# Nanobody mutations at a helix and loop surface of a DNA methyltransferase

The nanobody covered a helix and the adjoining loops and strands of a DNA methyltransferase from the Terrabacteria group, a surface of mixed aromatic and charged side chains. All structures and outcomes described here were computed, and none was tested experimentally.

Target sequence: MNRKTLFNRYLLNLTEVARRGDAREESFYTSLEDLLEQVAQATGRAHVHVTTLPKSTEAGNPDFRLWNGTDSIIGYIEAKNPVQENLDHIETSEQLHRYRWTFPNLILTNFLEFRLYRDGELVDSVLAARPYVLNQLRAAPPLENADKLWDLLERALAESK

Starting nanobody: QVQLQESGGGLVQAGGSLRLSCAASGRTSSIIKMGWFRQAPGKEREFVAAINWSDGSTNYADSVKGRFTISRDNAKNTVYLQMNSLKPEDTAVYYCAAVTEEGIDHFEYYWGQGTQVTVSS

Structure prediction before any mutation:
């Protein structure tokens, strides 16, 4: 499957969810799970599982766990509603500081921008599409940076330690 | 339930050194990392250093790399922050932190009361 075709399908899925009018952050989770599983399959990592974690009243869980299918956790993902267009504020938040130092492999995303942290340090950031097109225009945003997004996701799915 | 008690803060001249300590007590067997955060007036609390409890590996904020060293005493459930070559911009309240894993994907965070570090120019 072509990288651009896969990502454009992802963006269309996000748009379909957004157009329902009652979407919450969790409404977009399946689209991201599907994307990550398809990238894992296409990169020879079909054994990697993406697990949505339950929301807790205790503020200690990211939204997703990446599992190698046998004996170890690859990493975690914290997702924000796409309407949260400025991830800089999230990146410096107390919650994100706790996650960055707790988890050696972490992604922060609003489903359109992806930031990869290793051992608390930002190591890559990719904007895949413009949030305002999705949020304000309720349209499928044009795909940007497809190859960089692929590289970021492949790194995030790889066992680093 | 983990209780954290910090000590070692104070006033020091720029270029000087200071050593912070943090003792953990209570249900310490589920601690997976301990570390230090700091908060300067008017700023958000920021990460300084952490040490992984199982393998002793360490992480540092870029602003302190090469100047600060985190270490631990396994027998005392205590972490230390050795702060060398201190700068006025290191002035902050320093908080000890611990994270426990209470179950799969279930993490709890604990904080000390904070200790003031003031670096005069």
């Amino acid at each position: 499957m072509n990288r651009k075709t896969l990502f454009n399908r992802y963006l269309l899925n996000l748009t379909e969810v957004a157009r329902r009018g009652d979407a919450r952050e969790e409404s977009f989770y399946t689209s991201l799970e599907d994307l990550l599983e398809q990238v894992a399959q296409a990169t020879g990592r079909a054994h990697v599982h993406v697990t949505t974690l339950p929301k807790s009243t205790e503020a200690g869980n990211p939204d997703f766990r990446l599992w190698n299918g046998t004996d170890s956790i690859i990493g975690y993902i914290e997702a924000k509603n796409p309407v949260q267009e400025n991830l800089d504020h999230i990146e410096t938040s107390e919650q994100l500081h706790r996650y960055r130092w707790t988890f050696p492999n972490l992604i922060l995303t609003n489903f359109l921008e992806f930031r990869l942290y290793r051992d608390g340090e930002l190591v890559d950031s990719v904007l895949a599409a413009r949030p305002y097109v999705l949020n304000q225009l309720r349209a499928a945003p044009p795909l940007e940076n497809a190859d960089k997004l692929w590289d970021l996701l492949e790194r995030a799915l790889a066992e680093s330690k | 339930q983990v209780q954290l008690q910090e000590s070692g803060g104070g006033l020091v001249q720029a270029g000087g050194s200071l050593r912070l300590s943090c003792a953990a007590s209570g249900r310490t067997s589920s601690i997976i990392k301990m570390g230090w955060f700091r908060q300067a007036p008017g700023k958000e609390r920021e990460f300084v250093a952490a040490i992984n409890w199982s393998d002793g590996s360490t992480n540092y904020a870029d602003s302190v790399k090469g100047r600060f060293t985190i270490s631990r005493d396994n027998a005392k459930n205590t972490v230390y922050l050795q702060m060398n070559s201190l700068k006025p911009e290191d002035t902050a309240v320093y908080y000890c932190a611990a994270v426990t894993e209470e179950g799969i994907d279930h993490f709890e965070y604990y904080w000390g009361q904070g200790t003031q570090v003031t670096v005069s120019s």

Numbering is sequential along each chain rather than by an antibody scheme. Each candidate was made from, and compared with, the incumbent, the best design up to that point.

## 1. F107Y/E108K

F107Y/E108K against the starting design was a predicted tie. In CDR3, Phe107 had packed against target Tyr76 and Phe103; tyrosine kept the Phe103 contact and hydrogen-bonded to Tyr76. Binder Glu108 had no stable partner, and lysine only grazed target Glu58. Neither mutation was kept.

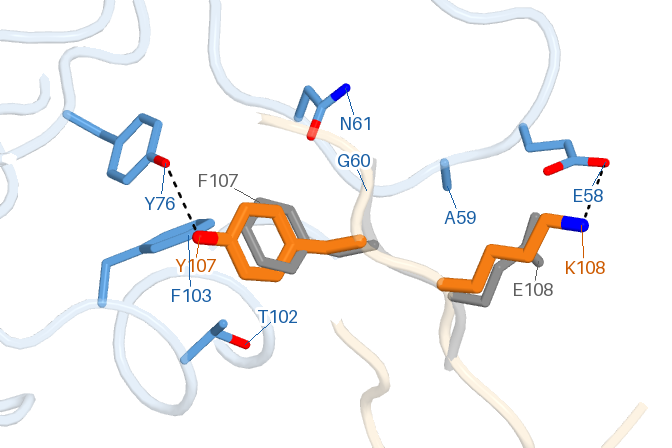
F107Y/E108K near target Glu58, Tyr76 and Phe103, with old side chains gray, new ones orange and target residues blue. Each close-up shows one of several predicted models, with close polar atoms joined by dashes; the discussion ignores those that don't recur across predictions.

## 2. M34L/E108K

The computed verdict on M34L/E108K was an improved binder, which became the incumbent. CDR1 position 34 only brushed target Trp101 with either side chain, CDR3 position 108 made no lasting contact, and binder Lys33 lost its hydrogen bond to the target Thr102 backbone. The contacts did not explain the gain.

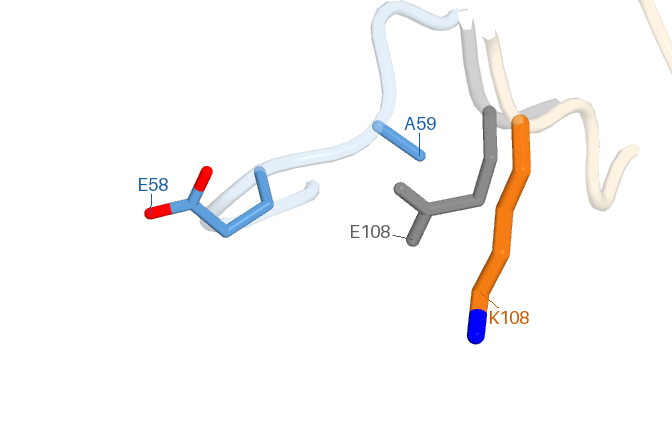
E108K beside target Glu58 and Ala59.

## 3. G35D/Y109R

Taking on G35D/Y109R brought a large predicted loss of binding. CDR1 Gly35 had lain at the edge of target Trp101, while CDR3 Tyr109 packed against target Arg98 and Trp101 and hydrogen-bonded to Thr102. The candidate could not be placed reliably, perhaps because it buried an acid and brought two arginines together.

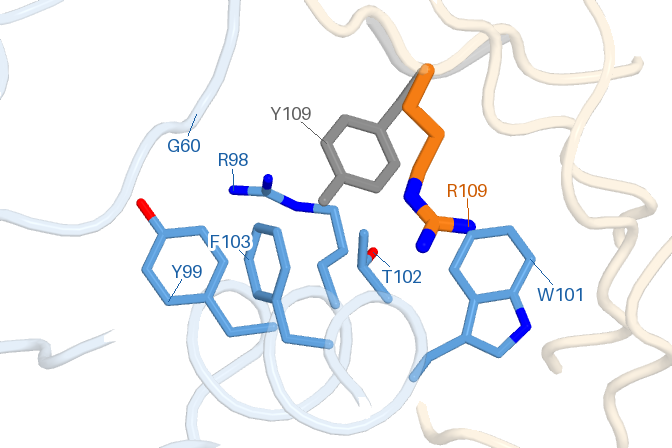
Y109R laid onto the earlier pose, near target Arg98, Trp101 and Thr102.

## 4. L34V/A50L

L34V/A50L was predicted to bind far more loosely than the incumbent. CDR2 Ala50 had rested against target Trp101, which binder Leu34 scarcely reached. No dependable pose emerged. Leucine at 50 may have crowded the indole ring, although neither mutation was tried alone.

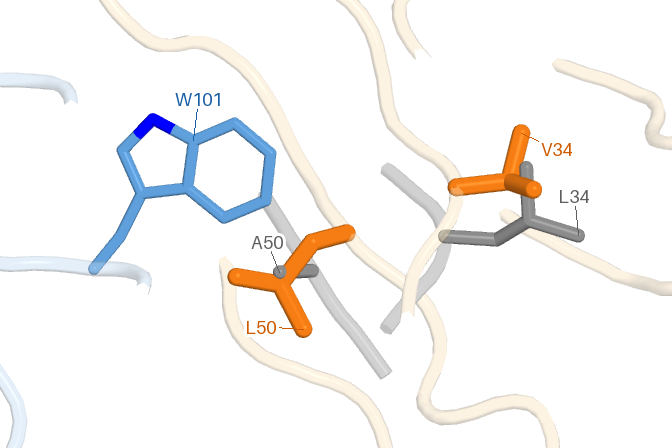
L34V/A50L around target Trp101.

## 5. V99T/F107Q

V99T/F107Q strongly disfavored complex formation in the prediction. In CDR3, Val99 had contacted target Trp101, and Phe107 had nestled among target Tyr76, Thr102 and Phe103. The new arrangement was uncertain, but making both side chains polar plausibly weakened hydrophobic packing.

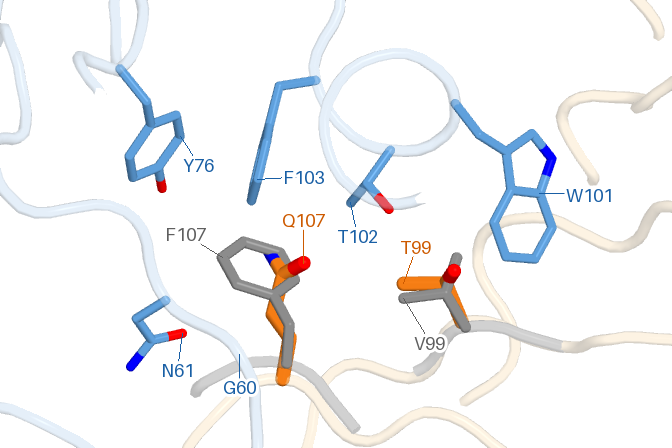
V99T/F107Q laid onto the earlier pose, with target Tyr76, Trp101 and Phe103.

## 6. D105G/F107Y

Set against the incumbent, D105G/F107Y came out about even in predicted binding and was not retained. CDR3 Asp105 had packed against target Leu53 and Arg65, with a salt bridge to Arg65 and a hydrogen bond to Tyr76. Glycine preserved only the backbone hydrogen bond to target Asn61, while binder Tyr107 kept the packing on target Thr102 and Phe103 but not Tyr76. Glycine's conformational freedom may have offset these losses.

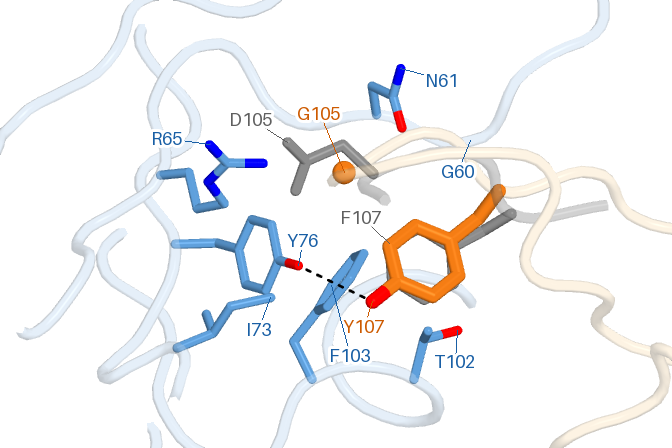
D105G/F107Y near target Asn61, Arg65, Tyr76 and Phe103.

## 7. K33E/F107Y

K33E/F107Y was computed to be a severely impaired binder, with no trustworthy pose. CDR1 Lys33 had lain against target Trp101 and hydrogen-bonded to its backbone, a donor role glutamate cannot fill. Because F107Y had appeared in two ties, the charge reversal was the likelier cause.

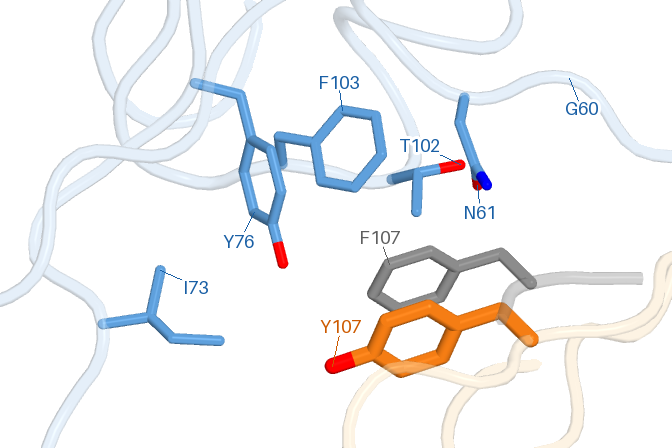
F107Y laid onto the earlier pose, beside target Tyr76, Thr102 and Phe103.

## 8. D105N/F107Y

With D105N/F107Y, the expected result was a large loss of binding, and the complex could not be modelled with confidence. This candidate differed from candidate 6 only in having asparagine instead of glycine at 105. Both removed the charge that paired with target Arg65, so the missing salt bridge alone could not explain the drop.

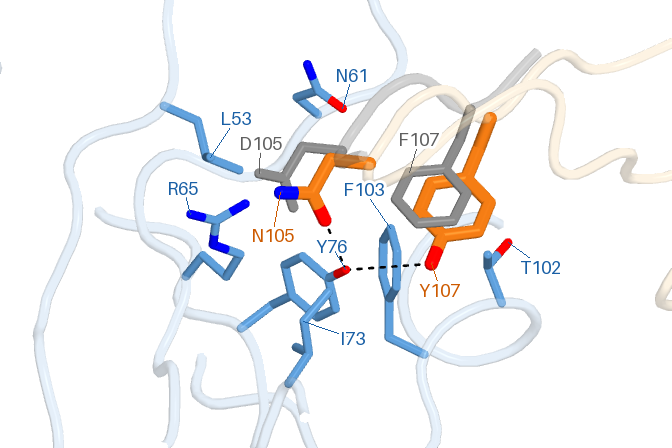
D105N/F107Y near target Leu53, Arg65 and Tyr76.

## 9. D105S/F107I

D105S/F107I was modelled as a looser binder than the incumbent, and its pose was unresolved. Serine removed the charge facing target Arg65, and isoleucine removed the ring beside target Tyr76 and Phe103. Either could have contributed.

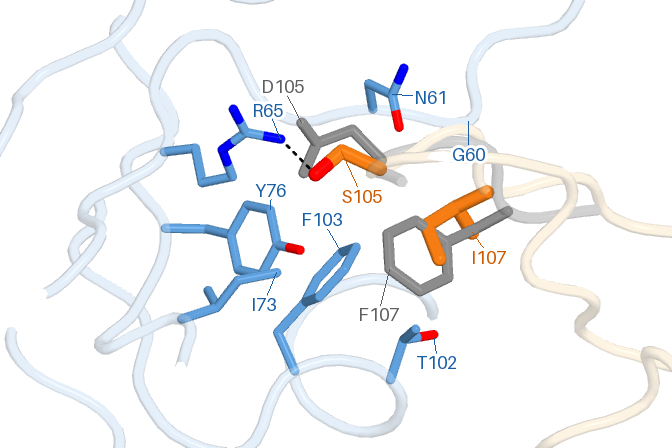
D105S/F107I with target Arg65, Tyr76 and Phe103.

## 10. W53M/A97I

W53M/A97I was predicted to favor complex formation, and both mutations were carried forward. CDR2 position 53 had no persistent contact before or after. In CDR3, Ala97 had touched only target Trp101, whereas isoleucine also reached Arg98, suggesting that it filled spare room against the helix. Binder Lys33 regained its hydrogen bond to target Thr102, and the binder Phe107 backbone gained one to target Asn61.

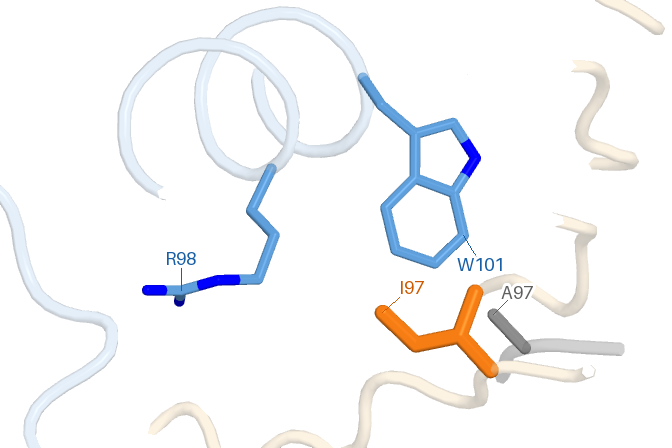
A97I against target Arg98 and Trp101.

## 11. G35L/A50Y

Between G35L/A50Y and the incumbent, the predicted advantage went heavily to the incumbent. Both enlarged side chains packed against target Trp101, as did binder Asn59, and binder Lys108 gained a salt bridge to target Glu58. However, the framework lost Phe37 packing on target Trp101, along with hydrogen bonds from Glu44 to target Glu94 and from Phe47 to target His97. The added bulk apparently displaced the framework from the helix.

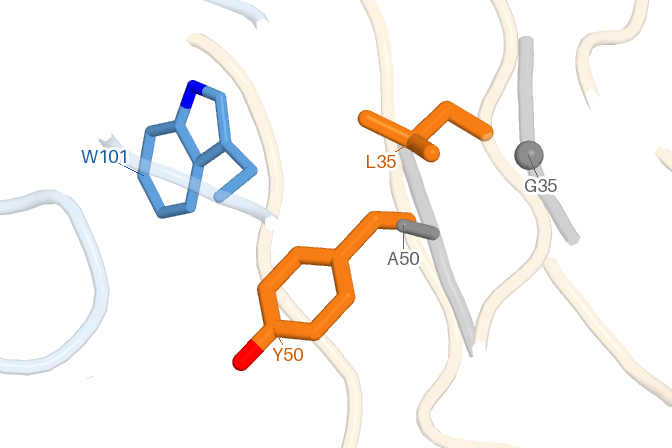
G35L/A50Y around target Trp101.

## 12. L34Y/I97R

For L34Y/I97R, the computed verdict was a greatly impaired binder that lacked a reliable pose. Binder Ile97 had packed against target Arg98 and Trp101, where arginine could introduce charge repulsion. Binder Leu34 had hardly met the target, but tyrosine there might have strained the nanobody core.

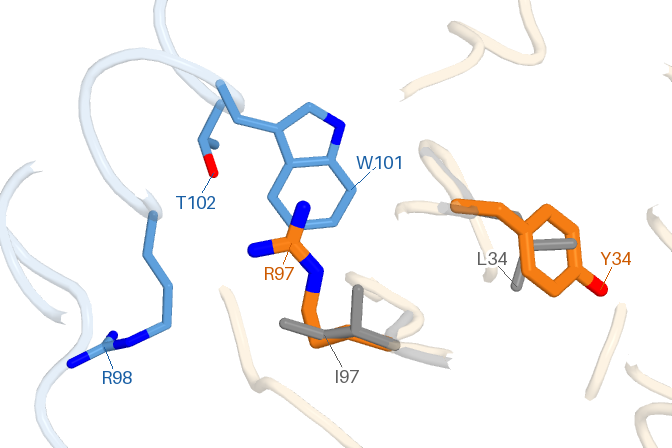
L34Y/I97R laid onto the earlier pose, near target Arg98, Trp101 and Thr102.

## 13. N59R/I97Y

Introducing N59R/I97Y reduced predicted binding. CDR2 position 59 gained packing on target Trp101 and Asp119 and traded a hydrogen bond to the Asp119 backbone for a salt bridge; binder Lys108 also paired with target Glu58. Yet binder Tyr97 only skimmed Trp101, and contacts from binder Phe37, Arg45 and Val99 to target Trp101, Glu94 and Thr102, respectively, disappeared. A poorer fit along the helix seemingly outweighed the new charge pairs.

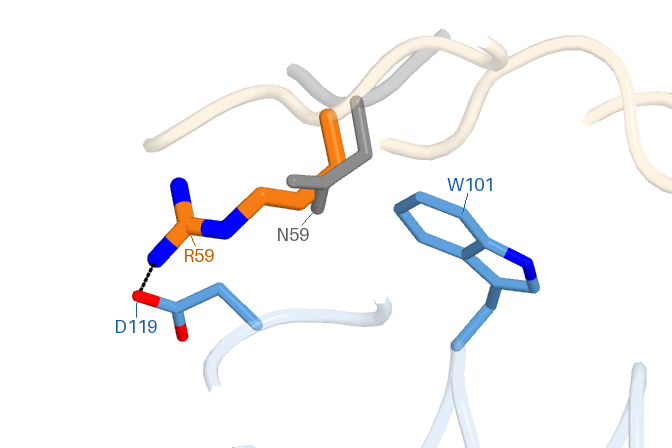
N59R beside target Trp101 and Asp119.

## 14. G35L/I104Y

G35L/I104Y was expected to bind much more weakly than the incumbent and gave no credible pose. Binder Gly35 and CDR3 Ile104 had made only glancing contact with target Trp101 and Arg65, respectively. Every replacement of Gly35 accompanied a large loss, suggesting little room there, though none was isolated.

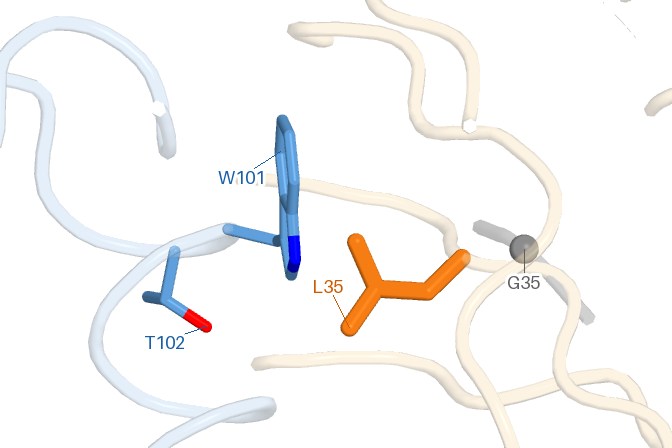
G35L near target Trp101 and Thr102.

## 15. A50G/H106Y

A50G/H106Y favored complex formation in the prediction and became the incumbent. Glycine at 50 reduced packing on target Trp101 to a light touch, and CDR3 Tyr106 brushed target Ala59 as well as the Asn61 that histidine had grazed. Framework Glu46 gained packing on target His97, while framework Glu44 approached the like-charged target Glu94. Binder Lys33 and Val99 lost packing on target Thr102, as did binder Tyr109 on Trp101. These mixed shifts offered no clear explanation.

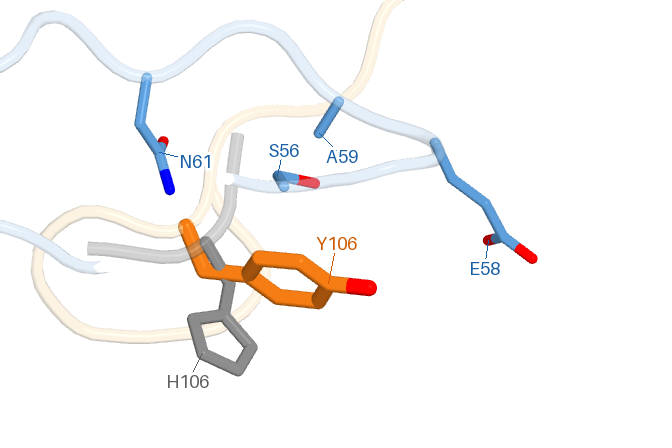
H106Y near target Ser56, Glu58, Ala59 and Asn61.

## 16. I51Y/D105N

Comparing I51Y/D105N with the incumbent gave the incumbent the predicted advantage. CDR2 position 51 remained marginal to target Trp101. Binder Asn105 kept the packing on target Leu53 and Arg65 and the backbone bond to Asn61, but lost the Arg65 salt bridge and Tyr76 hydrogen bond. The Glu44 and Glu46 framework contacts gained in candidate 15 also vanished. Asparagine may have sacrificed aspartate's polar bonds without offering glycine's flexibility.

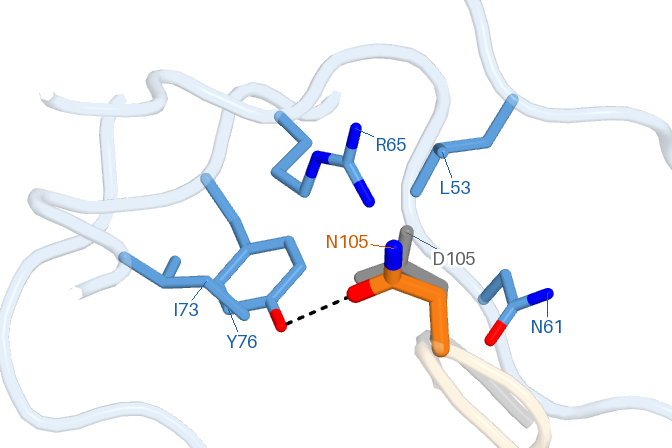
D105N among target Leu53, Asn61, Arg65 and Tyr76.

## 17. I97D/D105K

I97D/D105K was predicted to be a much poorer binder and could not be positioned with confidence. Aspartate put a charge where binder Ile97 had packed against target Arg98 and Trp101, and lysine reversed the charge facing target Arg65. Both were plausible liabilities.

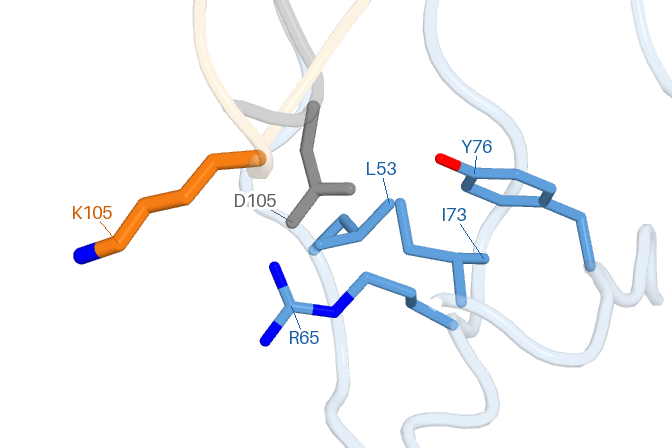
D105K with target Leu53, Arg65, Ile73 and Tyr76.

## The final design and what the target favored

Candidate 15 was the best overall. It carried M34L/A50G/W53M/A97I/H106Y/E108K, had a confidently modelled interface and was predicted to bind far better than the starting nanobody.

Final sequence: QVQLQESGGGLVQAGGSLRLSCAASGRTSSIIKLGWFRQAPGKEREFVAGINMSDGSTNYADSVKGRFTISRDNAKNTVYLQMNSLKPEDTAVYYCIAVTEEGIDYFKYYWGQGTQVTVSS

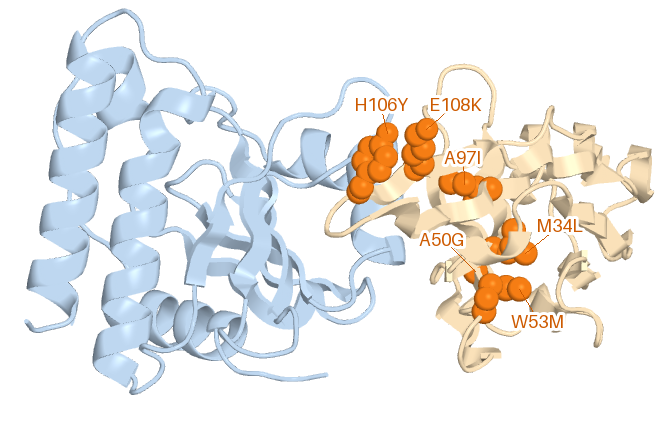
The final complex, with the target pale blue, the binder pale orange and side chains that differ from the start as orange spheres.

The predictions favored a close, largely hydrophobic fit around target Trp101, supplied by binder Phe37, Phe47, Ile97 and Val99, with Lys33 donating hydrogen bonds to the target backbone. Along the same helix, binder Tyr109 and Trp111 packed against target Arg98, and binder Arg45 paired with target Glu94. At the neighboring patch, they favored an aromatic residue at binder position 107 against target Phe103, and aspartate at 105 facing target Arg65 and Tyr76, although glycine was tolerated alongside F107Y. Binder Lys65 and Lys108 added salt bridges to target Glu121 and Glu58.

Because mutations came in pairs, the preferences of single positions remained inferences. The predictions favored glycine at binder position 35, glycine or alanine at 50 and a medium-sized aliphatic residue at 97. They argued against reversing the charge at 33 or 105, placing a charge or ring at 97, making 99 and 107 polar together, and adding contacts at the expense of the framework's fit against the helix.